Interviewer: The target is a NIPSNAP family protein from Actinomycetes.

Target sequence: MFYEIRRENGFPGKGDDLARSMADQVIPVHEANGMTVLGSFRIPDEDAVVWIRRFTSVAEKVEILEAVHESAEWQGIEEAVAGVVKNSETTRLEALPGSALQ

Starting nanobody, numbered sequentially along the chain: QVQLQESGGGSVQAGGSLRLSCVASGSISRIFLMDWYRQAPGKQRELVAGINRYRYTDYGDFVKGRFTISRDNAKNTVYLQMDSLKPEDTAVYYCAALPSIFDDPNDLYWGHGTQVTVSS

Computed backbone of the complex, before any changes:
């Protein structure tokens, strides 16, 4: 069991578009393909969105991401997403003892 | 499964130009992001330029309009036109690929690199 915190950095001025795309399209497509998304957040005053994902294993992560990329829903939105997401950062996390998220 | 092969490196005088090419091959034909990085001896690898499949681009701050990235999706090839070269541009230039937009950016596919040397 591990978590990922991802920061999606949008193109300058695209932060509102990025947040809408993440909330309305990207995250729902990932959840529909089995991803556990614990939360998503707009960073105030930046063109960025942070979201937190949970996986039982690296194998599960690979399977879920492959299913997303093969889905018609993803292929139908990929170009629009590419116009708002500039780059991304990923940090792997493991729960501390006593964390409410285990 | 992506293999990347750079070409076009070499030696040039300050103020000169070079054009780098990188061809992607392998079992993955739809590559979302193709980047150029560089690494000088004793320095960390740094982004020079990136271009996605839909031709949105990003450039490192040090580029300041001197370099232009482009790609040919039909040939799975990315190009870096480098103009007004300076001695500080001397480095090994690496091609990198991210097959899908939400793949882990820490797990890029890398080419073998091509040396660029700029003499004063």
């Amino acid at each position: 069991m591990f978590y990922e915190i991802r920061r999606e950095n949008g193109f300058p001025g695209k932060g509102d578009d990025l947040a809408r795309s993440m909330a309305d399209q990207v995250i729902p497509v990932h959840e529909a393909n089995g991803m556990t998304v614990l939360g998503s957040f707009r960073i105030p005053d930046e063109d960025a969105v942070v979201w937190i994902r949970r996986f039982t294993s690296v194998a599960e992560k690979v399977e879920i991401l492959e299913a997303v990329h093969e889905s018609a829903e993803w292929q139908g939105i990929e170009e629009a997403v590419a116009g708002v997401v500039k780059n991304s950062e990923t940090t792997r996390l493991e729960a501390l003892p006593g964390s409410a998220l285990q | 499964q992506v293999q990347l092969q750079e070409s076009g490196g070499g030696s040039v005088q300050a103020g000169g130009s070079l054009r780098l090419s990188c061809v992607a091959s392998g079992s993955i034909s739809r590559i979302f992001l193709m980047d150029w990085y560089r690494q000088a001896p004793g320095k960390q690898r740094e982004l020079v330029a990136g271009i996605n499949r839909y031709r949105y681009t990003d450039y490192g701050d040090f580029v300041k309009g001197r370099f232009t990235i482009s790609r040919d999706n039909a040939k799975n090839t990315v190009y870096l036109q480098m103009d007004s070269l300076k001695p500080e541009d001397t480095a090994v230039y690496y091609c990198a690929a991210l097959p899908s937009i939400f793949d882990d950016p820490n797990d890029l596919y890398w080419g073998h690199g091509t040396q660029v040397t700029v003499s004063s």

Designer: The binding verdicts rest on predicted interfaces, so structures and outcomes alike are computed, not measured.

Interviewer: The first mutant changes tyrosine 54 to asparagine in the binder's CDR2. The tyrosine hydrogen-bonds to target Glu78 and rests against Glu78, Glu79 and Ala82. Is predicted binding enhanced?

Designer: No, diminished, and the mutant has no reliable pose. Asparagine can hydrogen-bond, but probably lacks the reach and broad face to cover this helix.

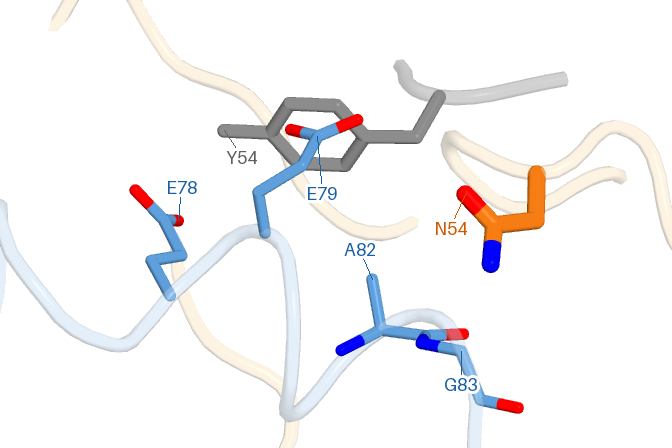
Tyrosine 54 to asparagine, with the old side chain gray, the new one orange, and target Glu78, Glu79, Ala82 and Gly83 blue. Throughout, dashed lines are the polar contacts of just the one model drawn; the text counts only contacts that most of the models share.

Interviewer: In CDR3, take phenylalanine 102 to proline with aspartate 103 to serine. The ring touches target Glu8, Val26, His30, Trp74 and Val81, while the aspartate has a backbone hydrogen bond with target Arg6. Does the modelled complex tighten or loosen?

Designer: It loosens, with no trustworthy placement. Proline removes bulk and constrains the loop, but either substitution could be responsible.

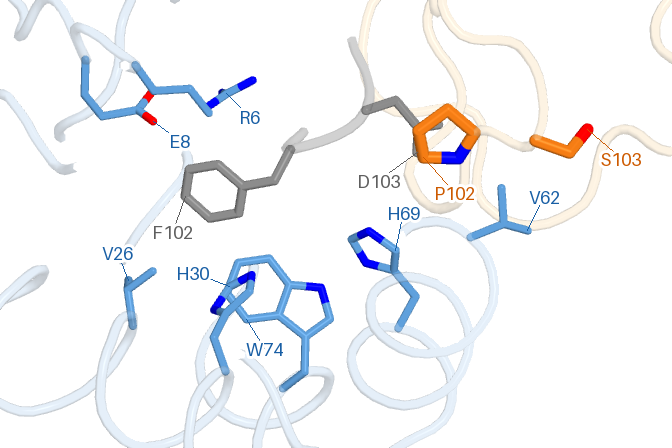
Phenylalanine 102 to proline and aspartate 103 to serine, laid onto the earlier pose near target Arg6, Val26, His30 and Trp74.

Interviewer: Judge phenylalanine 32 to leucine in CDR1, where the ring lies against target Ala82. Does predicted binding drop?

Designer: Yes, it drops, and the pose is uncertain. That small contact hardly explains it, though the ring may also support neighboring loops.

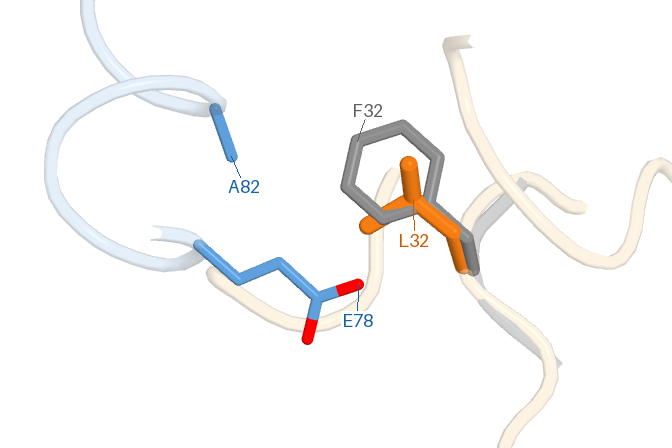
Phenylalanine 32 to leucine, beside target Glu78 and Ala82.

Interviewer: Does phenylalanine 102 to methionine, in that pocket around target Val26, His30 and Trp74, enhance computed binding?

Designer: Yes, it does, and this becomes the baseline. Methionine keeps the ring's partners except Val81 and adds a backbone hydrogen bond with target Arg6. Binder Ile101 gains target Ala82, while Ser100 loses its packing on target His69 and Asn106 its bond to target Thr90. A flexible hydrophobic chain may fit the pocket more comfortably than a rigid ring.

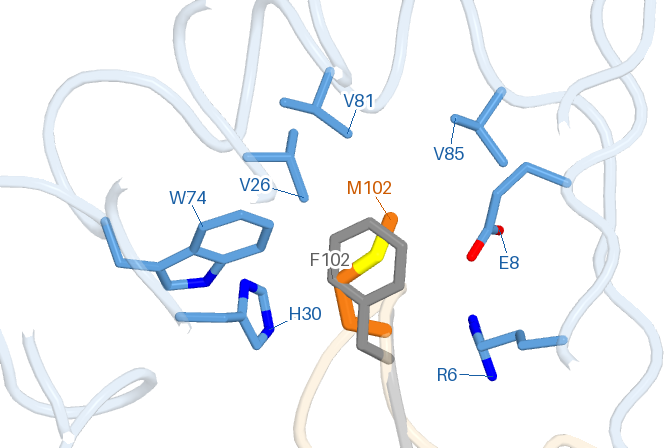
Phenylalanine 102 to methionine, among target Arg6, Glu8, Val26, His30, Trp74 and Val81.

Interviewer: Binder Tyr54 now bonds to target Glu78 and lies against it and Glu79. In the model, does tyrosine 54 to leucine tighten or loosen the complex?

Designer: It loosens it. Leucine touches only Glu79, and binder Phe32 also loses a contact with Glu78. Hydrophobic bulk apparently cannot replace a ring bearing a hydroxyl.

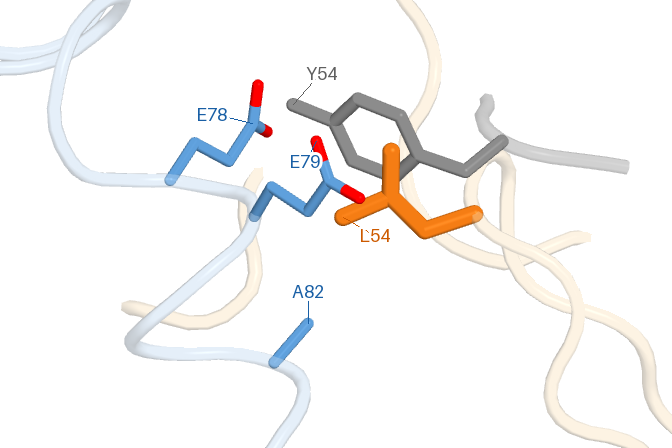
Tyrosine 54 to leucine, beside target Glu78, Glu79 and Ala82.

Interviewer: Consider methionine 102 to tyrosine, replacing the residue that meets target Arg6, Glu8, Val26, His30 and Trp74. Does predicted binding fall?

Designer: Yes, steeply, and no dependable pose emerges. Phenylalanine is accommodated here, so the added hydroxyl may crowd the pocket or be buried without a partner.

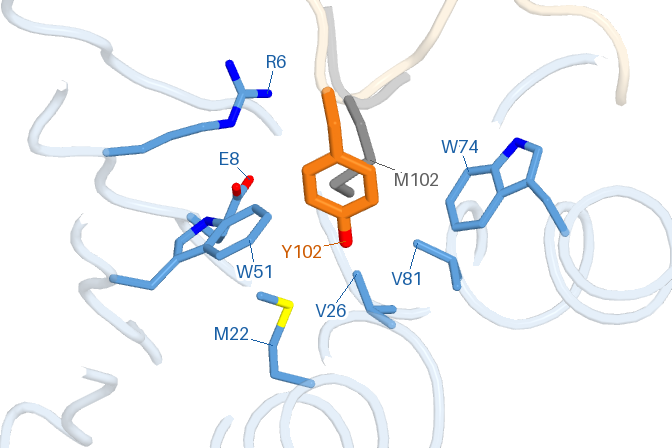
Methionine 102 to tyrosine, among target Glu8, Met22, Val26, Trp51, Trp74 and Val81.

Interviewer: Is modelled binding enhanced by tyrosine 54 to histidine, at the contact with target Glu78 and Glu79?

Designer: No, greatly diminished, without a convincing pose. Histidine is aromatic and can donate a hydrogen bond, but its shorter reach may matter more.

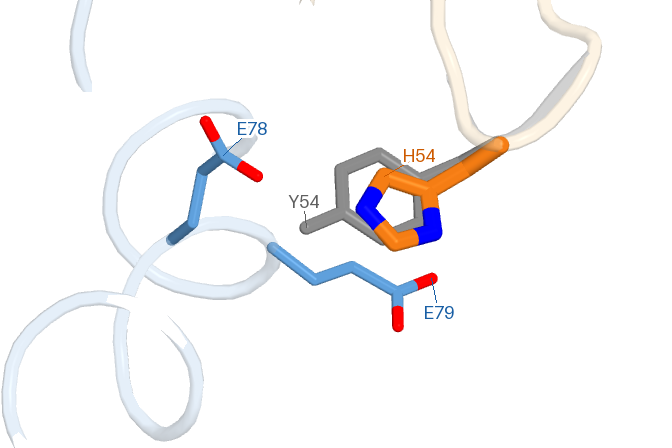
Tyrosine 54 to histidine, laid onto the earlier pose beside target Glu78 and Glu79.

Interviewer: In CDR3, the binder's Asp104 rests against target Thr90. Does aspartate 104 to threonine tighten or loosen the predicted complex?

Designer: It loosens it considerably, although threonine hydrogen-bonds to target Arg6. The lost charge may matter, since the aspartate pairs with target Lys61 in the starting design, though that bridge is not evident in this baseline.

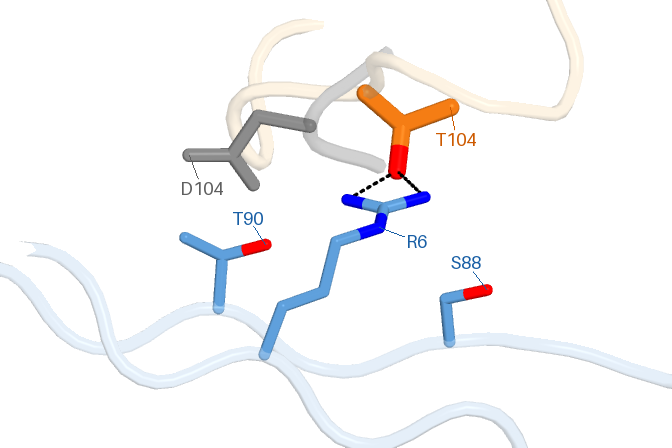
Aspartate 104 to threonine, near target Arg6, Ser88 and Thr90.

Interviewer: Take serine 100 to arginine with isoleucine 101 to leucine, both in CDR3. The serine only grazes target His69 and Trp74. The isoleucine contacts target Trp74, Ala82 and Val85, with a backbone hydrogen bond to Arg6. Does computed binding drop?

Designer: No, it climbs sharply, giving a new baseline. Arg100 forms a salt bridge with target Glu66 and leans on His69, while Leu101 sits against target Trp74, Glu78 and Val81. The pose shifts. Binder Asn52 bonds to the backbone of target Ala82, Tyr56 meets target Phe11, and binder Arg53 takes over the Glu78 salt bridge from Arg30, which also loses target His69 and Gln75. Arginine's reach and charge plausibly suit this acidic helix, but neither substitution can be credited alone.

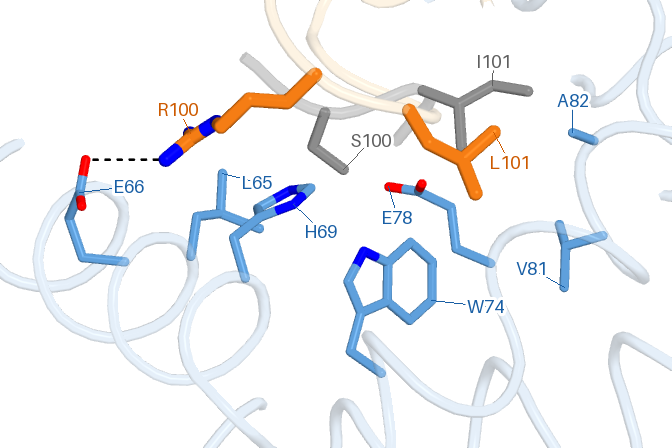
Serine 100 to arginine and isoleucine 101 to leucine, near target Glu66, His69, Trp74, Glu78 and Val81.

Interviewer: Here binder Tyr54 bonds to target Glu78 and covers it, Glu79 and Ala82. Does tyrosine 54 to isoleucine improve predicted binding?

Designer: No, it is much diminished. Isoleucine keeps Glu79 and Ala82 but loses Glu78, the likely cost. Binder Tyr56 also leaves Ala82, and a salt bridge gained between binder Asp58 and target Lys86 does not compensate.

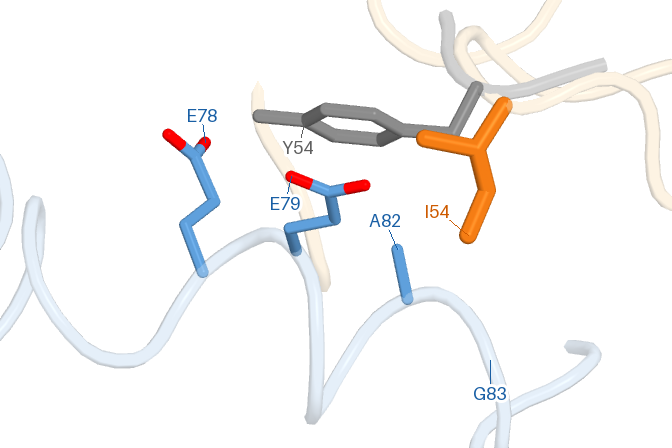
Tyrosine 54 to isoleucine, beside target Glu78, Glu79, Ala82 and Gly83.

Interviewer: What about tyrosine 56 to valine in CDR2, where the ring spans target Phe11, Ala82 and Gly83? Is the modelled complex tighter or looser?

Designer: Looser. Valine makes no lasting contact, presumably being too short. Binder Asn52 loses its hydrogen bond, Arg100 its salt bridge and Met102 its contact with target Trp74. Leu101 gains target Ala82 and Asp104 bonds to target Thr90, without making up the difference.

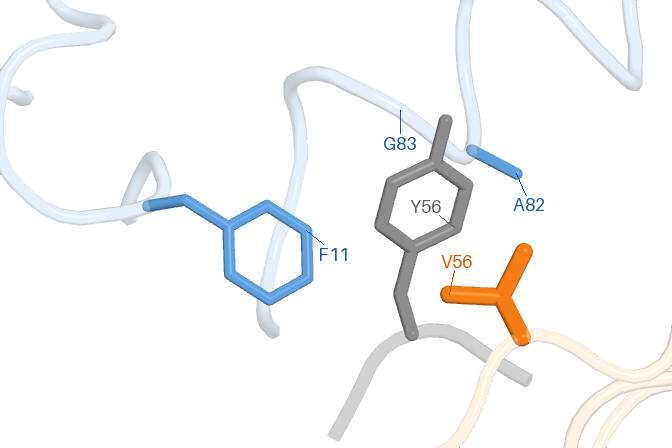
Tyrosine 56 to valine, near target Phe11, Ala82 and Gly83.

Interviewer: Judge aspartate 103 to serine on its own. The aspartate now just brushes target Arg6 and His69. Does predicted binding drop?

Designer: Yes, it drops. Serine gains a backbone hydrogen bond with Arg6, but binder Asp104 and Pro105 lose their contacts with target Thr90 and Ser88, respectively. The aspartate may help position the rest of the loop.

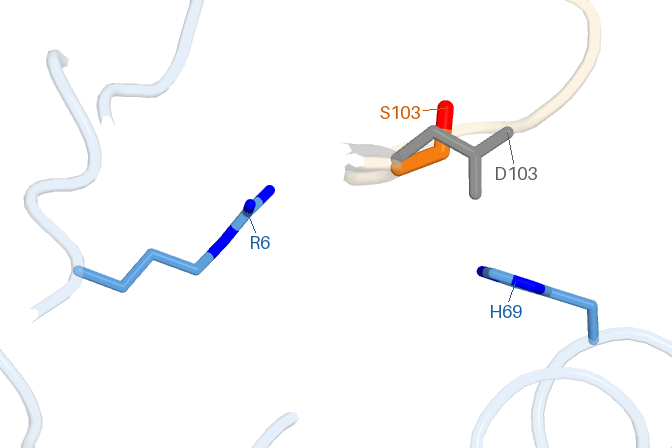
Aspartate 103 to serine, near target Arg6 and His69.

Interviewer: Is computed binding enhanced by tyrosine 54 to valine, against target Glu78, Glu79 and Ala82?

Designer: No, it is greatly reduced. Like isoleucine, valine keeps Glu79 and Ala82 but cannot bond to Glu78, which probably hurts. The bridge from binder Arg100 to target Glu66 also disappears.

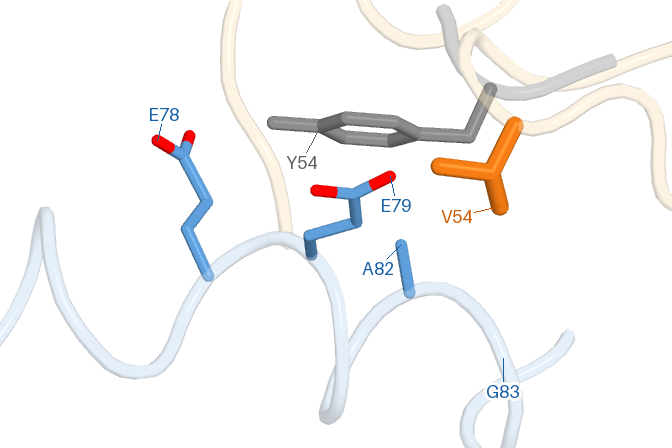
Tyrosine 54 to valine, beside target Glu78, Glu79, Ala82 and Gly83.

Interviewer: The binder's Arg53, in CDR2, forms a salt bridge with target Glu78. In the model, does arginine 53 to isoleucine tighten or loosen the complex?

Designer: It tightens it, and becomes the baseline. Isoleucine has no consistent target contact, but binder Arg30 recovers the Glu78 bridge. Leu101 trades Glu78 for target Ala82 and a backbone hydrogen bond with Arg6, while Met102 loses target Glu8 and Met22. The benefit seems indirect, perhaps because two arginines no longer compete for one glutamate.

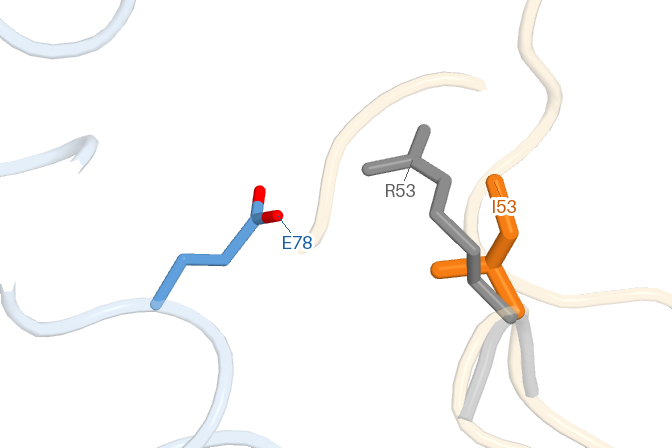
Arginine 53 to isoleucine, near target Glu78.

Interviewer: Consider aspartate 104 to asparagine. The aspartate now pairs with target Lys61 and touches Thr90, while lying near the like charge of target Glu4. Does predicted binding fall?

Designer: Yes, sharply. Asparagine holds no stable contact. Binder Leu101 and Asp103 lose their backbone bonds with target Arg6, and Asp103 instead engages the target's His30 and Arg53. Met102 swaps target His30 for Glu8. With threonine also unfavorable, the negative charge seems worth more than any relief from repulsion.

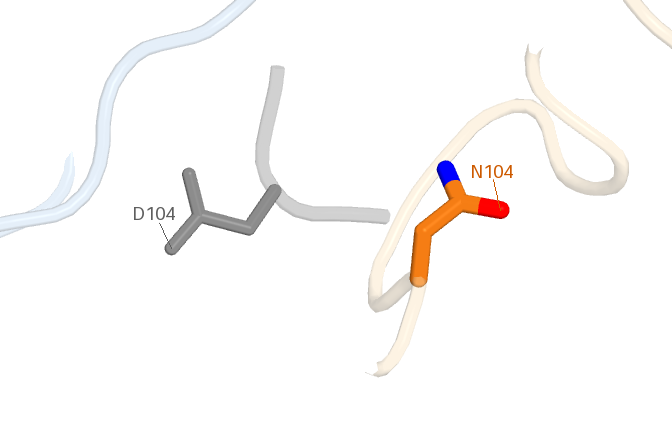
Aspartate 104 to asparagine, with the old binder laid onto the new pose and no target residue near enough to draw.

Interviewer: Does tyrosine 54 to glutamine enhance modelled binding at target Glu78, Glu79 and Ala82?

Designer: No, it diminishes it greatly. Glutamine retains only Ala82. Binder Tyr56 loses Ala82 and Asp58 loses target Lys86, though Leu101 gains target Val85 and Pro105 gains Thr90. A flexible amide apparently cannot stand in for a hydroxyl held on a rigid ring.

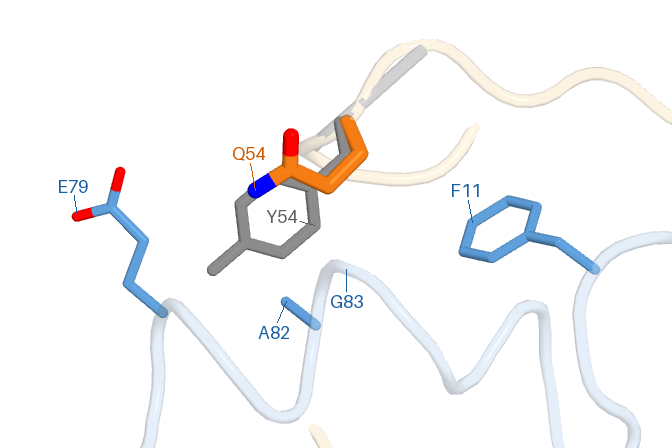
Tyrosine 54 to glutamine, with the old binder laid onto the new pose near target Phe11, Glu79, Ala82 and Gly83.

Interviewer: Take leucine 101 to asparagine with asparagine 106 to proline, both in CDR3. The leucine contacts target Trp74, Val81 and Ala82, with its backbone bond to Arg6. Asn106 bonds to the backbone of target Thr90. Does the predicted complex tighten or loosen?

Designer: It loosens markedly. Asn101 touches target Trp74 and Glu78 and makes a backbone bond with His69, while Pro106 has no persistent contact. Binder Met102 loses target His30, and Pro105 loses Ser88. Either a polar group in a hydrophobic patch or the missing Thr90 bond could be responsible.

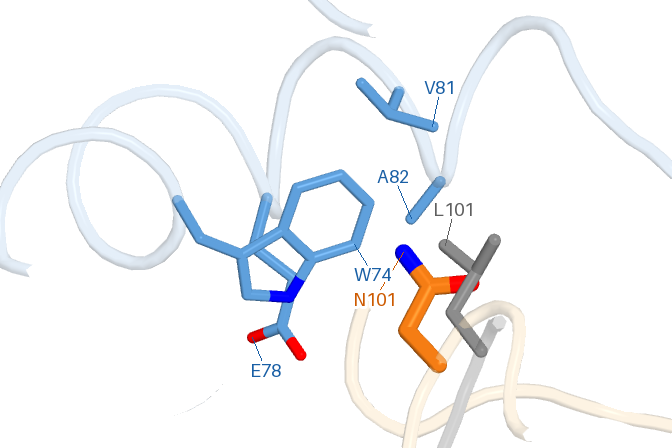
Leucine 101 to asparagine, near target Trp74, Glu78, Val81 and Ala82.

Interviewer: Which design is best overall?

Designer: The one carrying arginine 53 to isoleucine, serine 100 to arginine, isoleucine 101 to leucine and phenylalanine 102 to methionine. Its predicted binding is far better than the start's, and its interface is confidently modelled.

Its sequence is: QVQLQESGGGSVQAGGSLRLSCVASGSISRIFLMDWYRQAPGKQRELVAGINIYRYTDYGDFVKGRFTISRDNAKNTVYLQMDSLKPEDTAVYYCAALPRLMDDPNDLYWGHGTQVTVSS

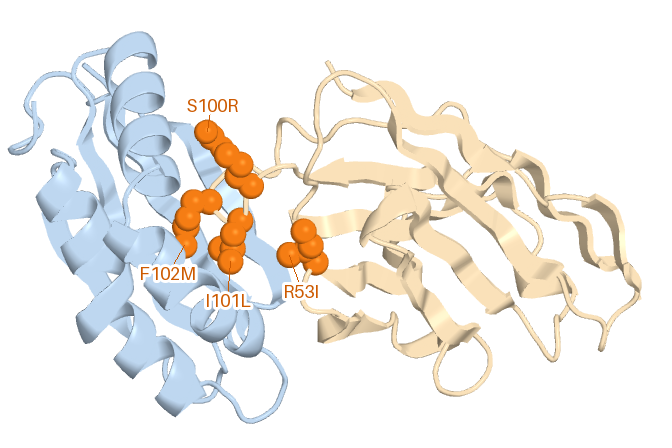
The final complex, with the target pale blue, the binder pale orange and the changed side chains as orange spheres.

Interviewer: What does this target want from a binder?

Designer: The predictions favor hydrophobic side chains at binder positions 101 and 102: leucine against target Trp74, Val81 and Ala82, and flexible methionine against Val26, His30 and Trp74. Alongside that leucine, they favor arginine at 100, reaching target Glu66. Aspartate is preferred at 103 and 104, the latter pairing with target Lys61, while Pro105 and Asn106 follow the target strand from Ser88 to Thr90.

Around target Glu78 and Ala82, they favor aromatic binder residues: Phe32, Tyr56 and especially Tyr54, which outperforms every replacement tried. Glu78 appears well served by that tyrosine and binder Arg30, with isoleucine preferred to another arginine at 53.

They argue against shrinking those aromatics, putting tyrosine at 102, or neutralizing either aspartate. A new hydrogen bond or salt bridge is no guarantee of better predicted binding, because contacts elsewhere often give way.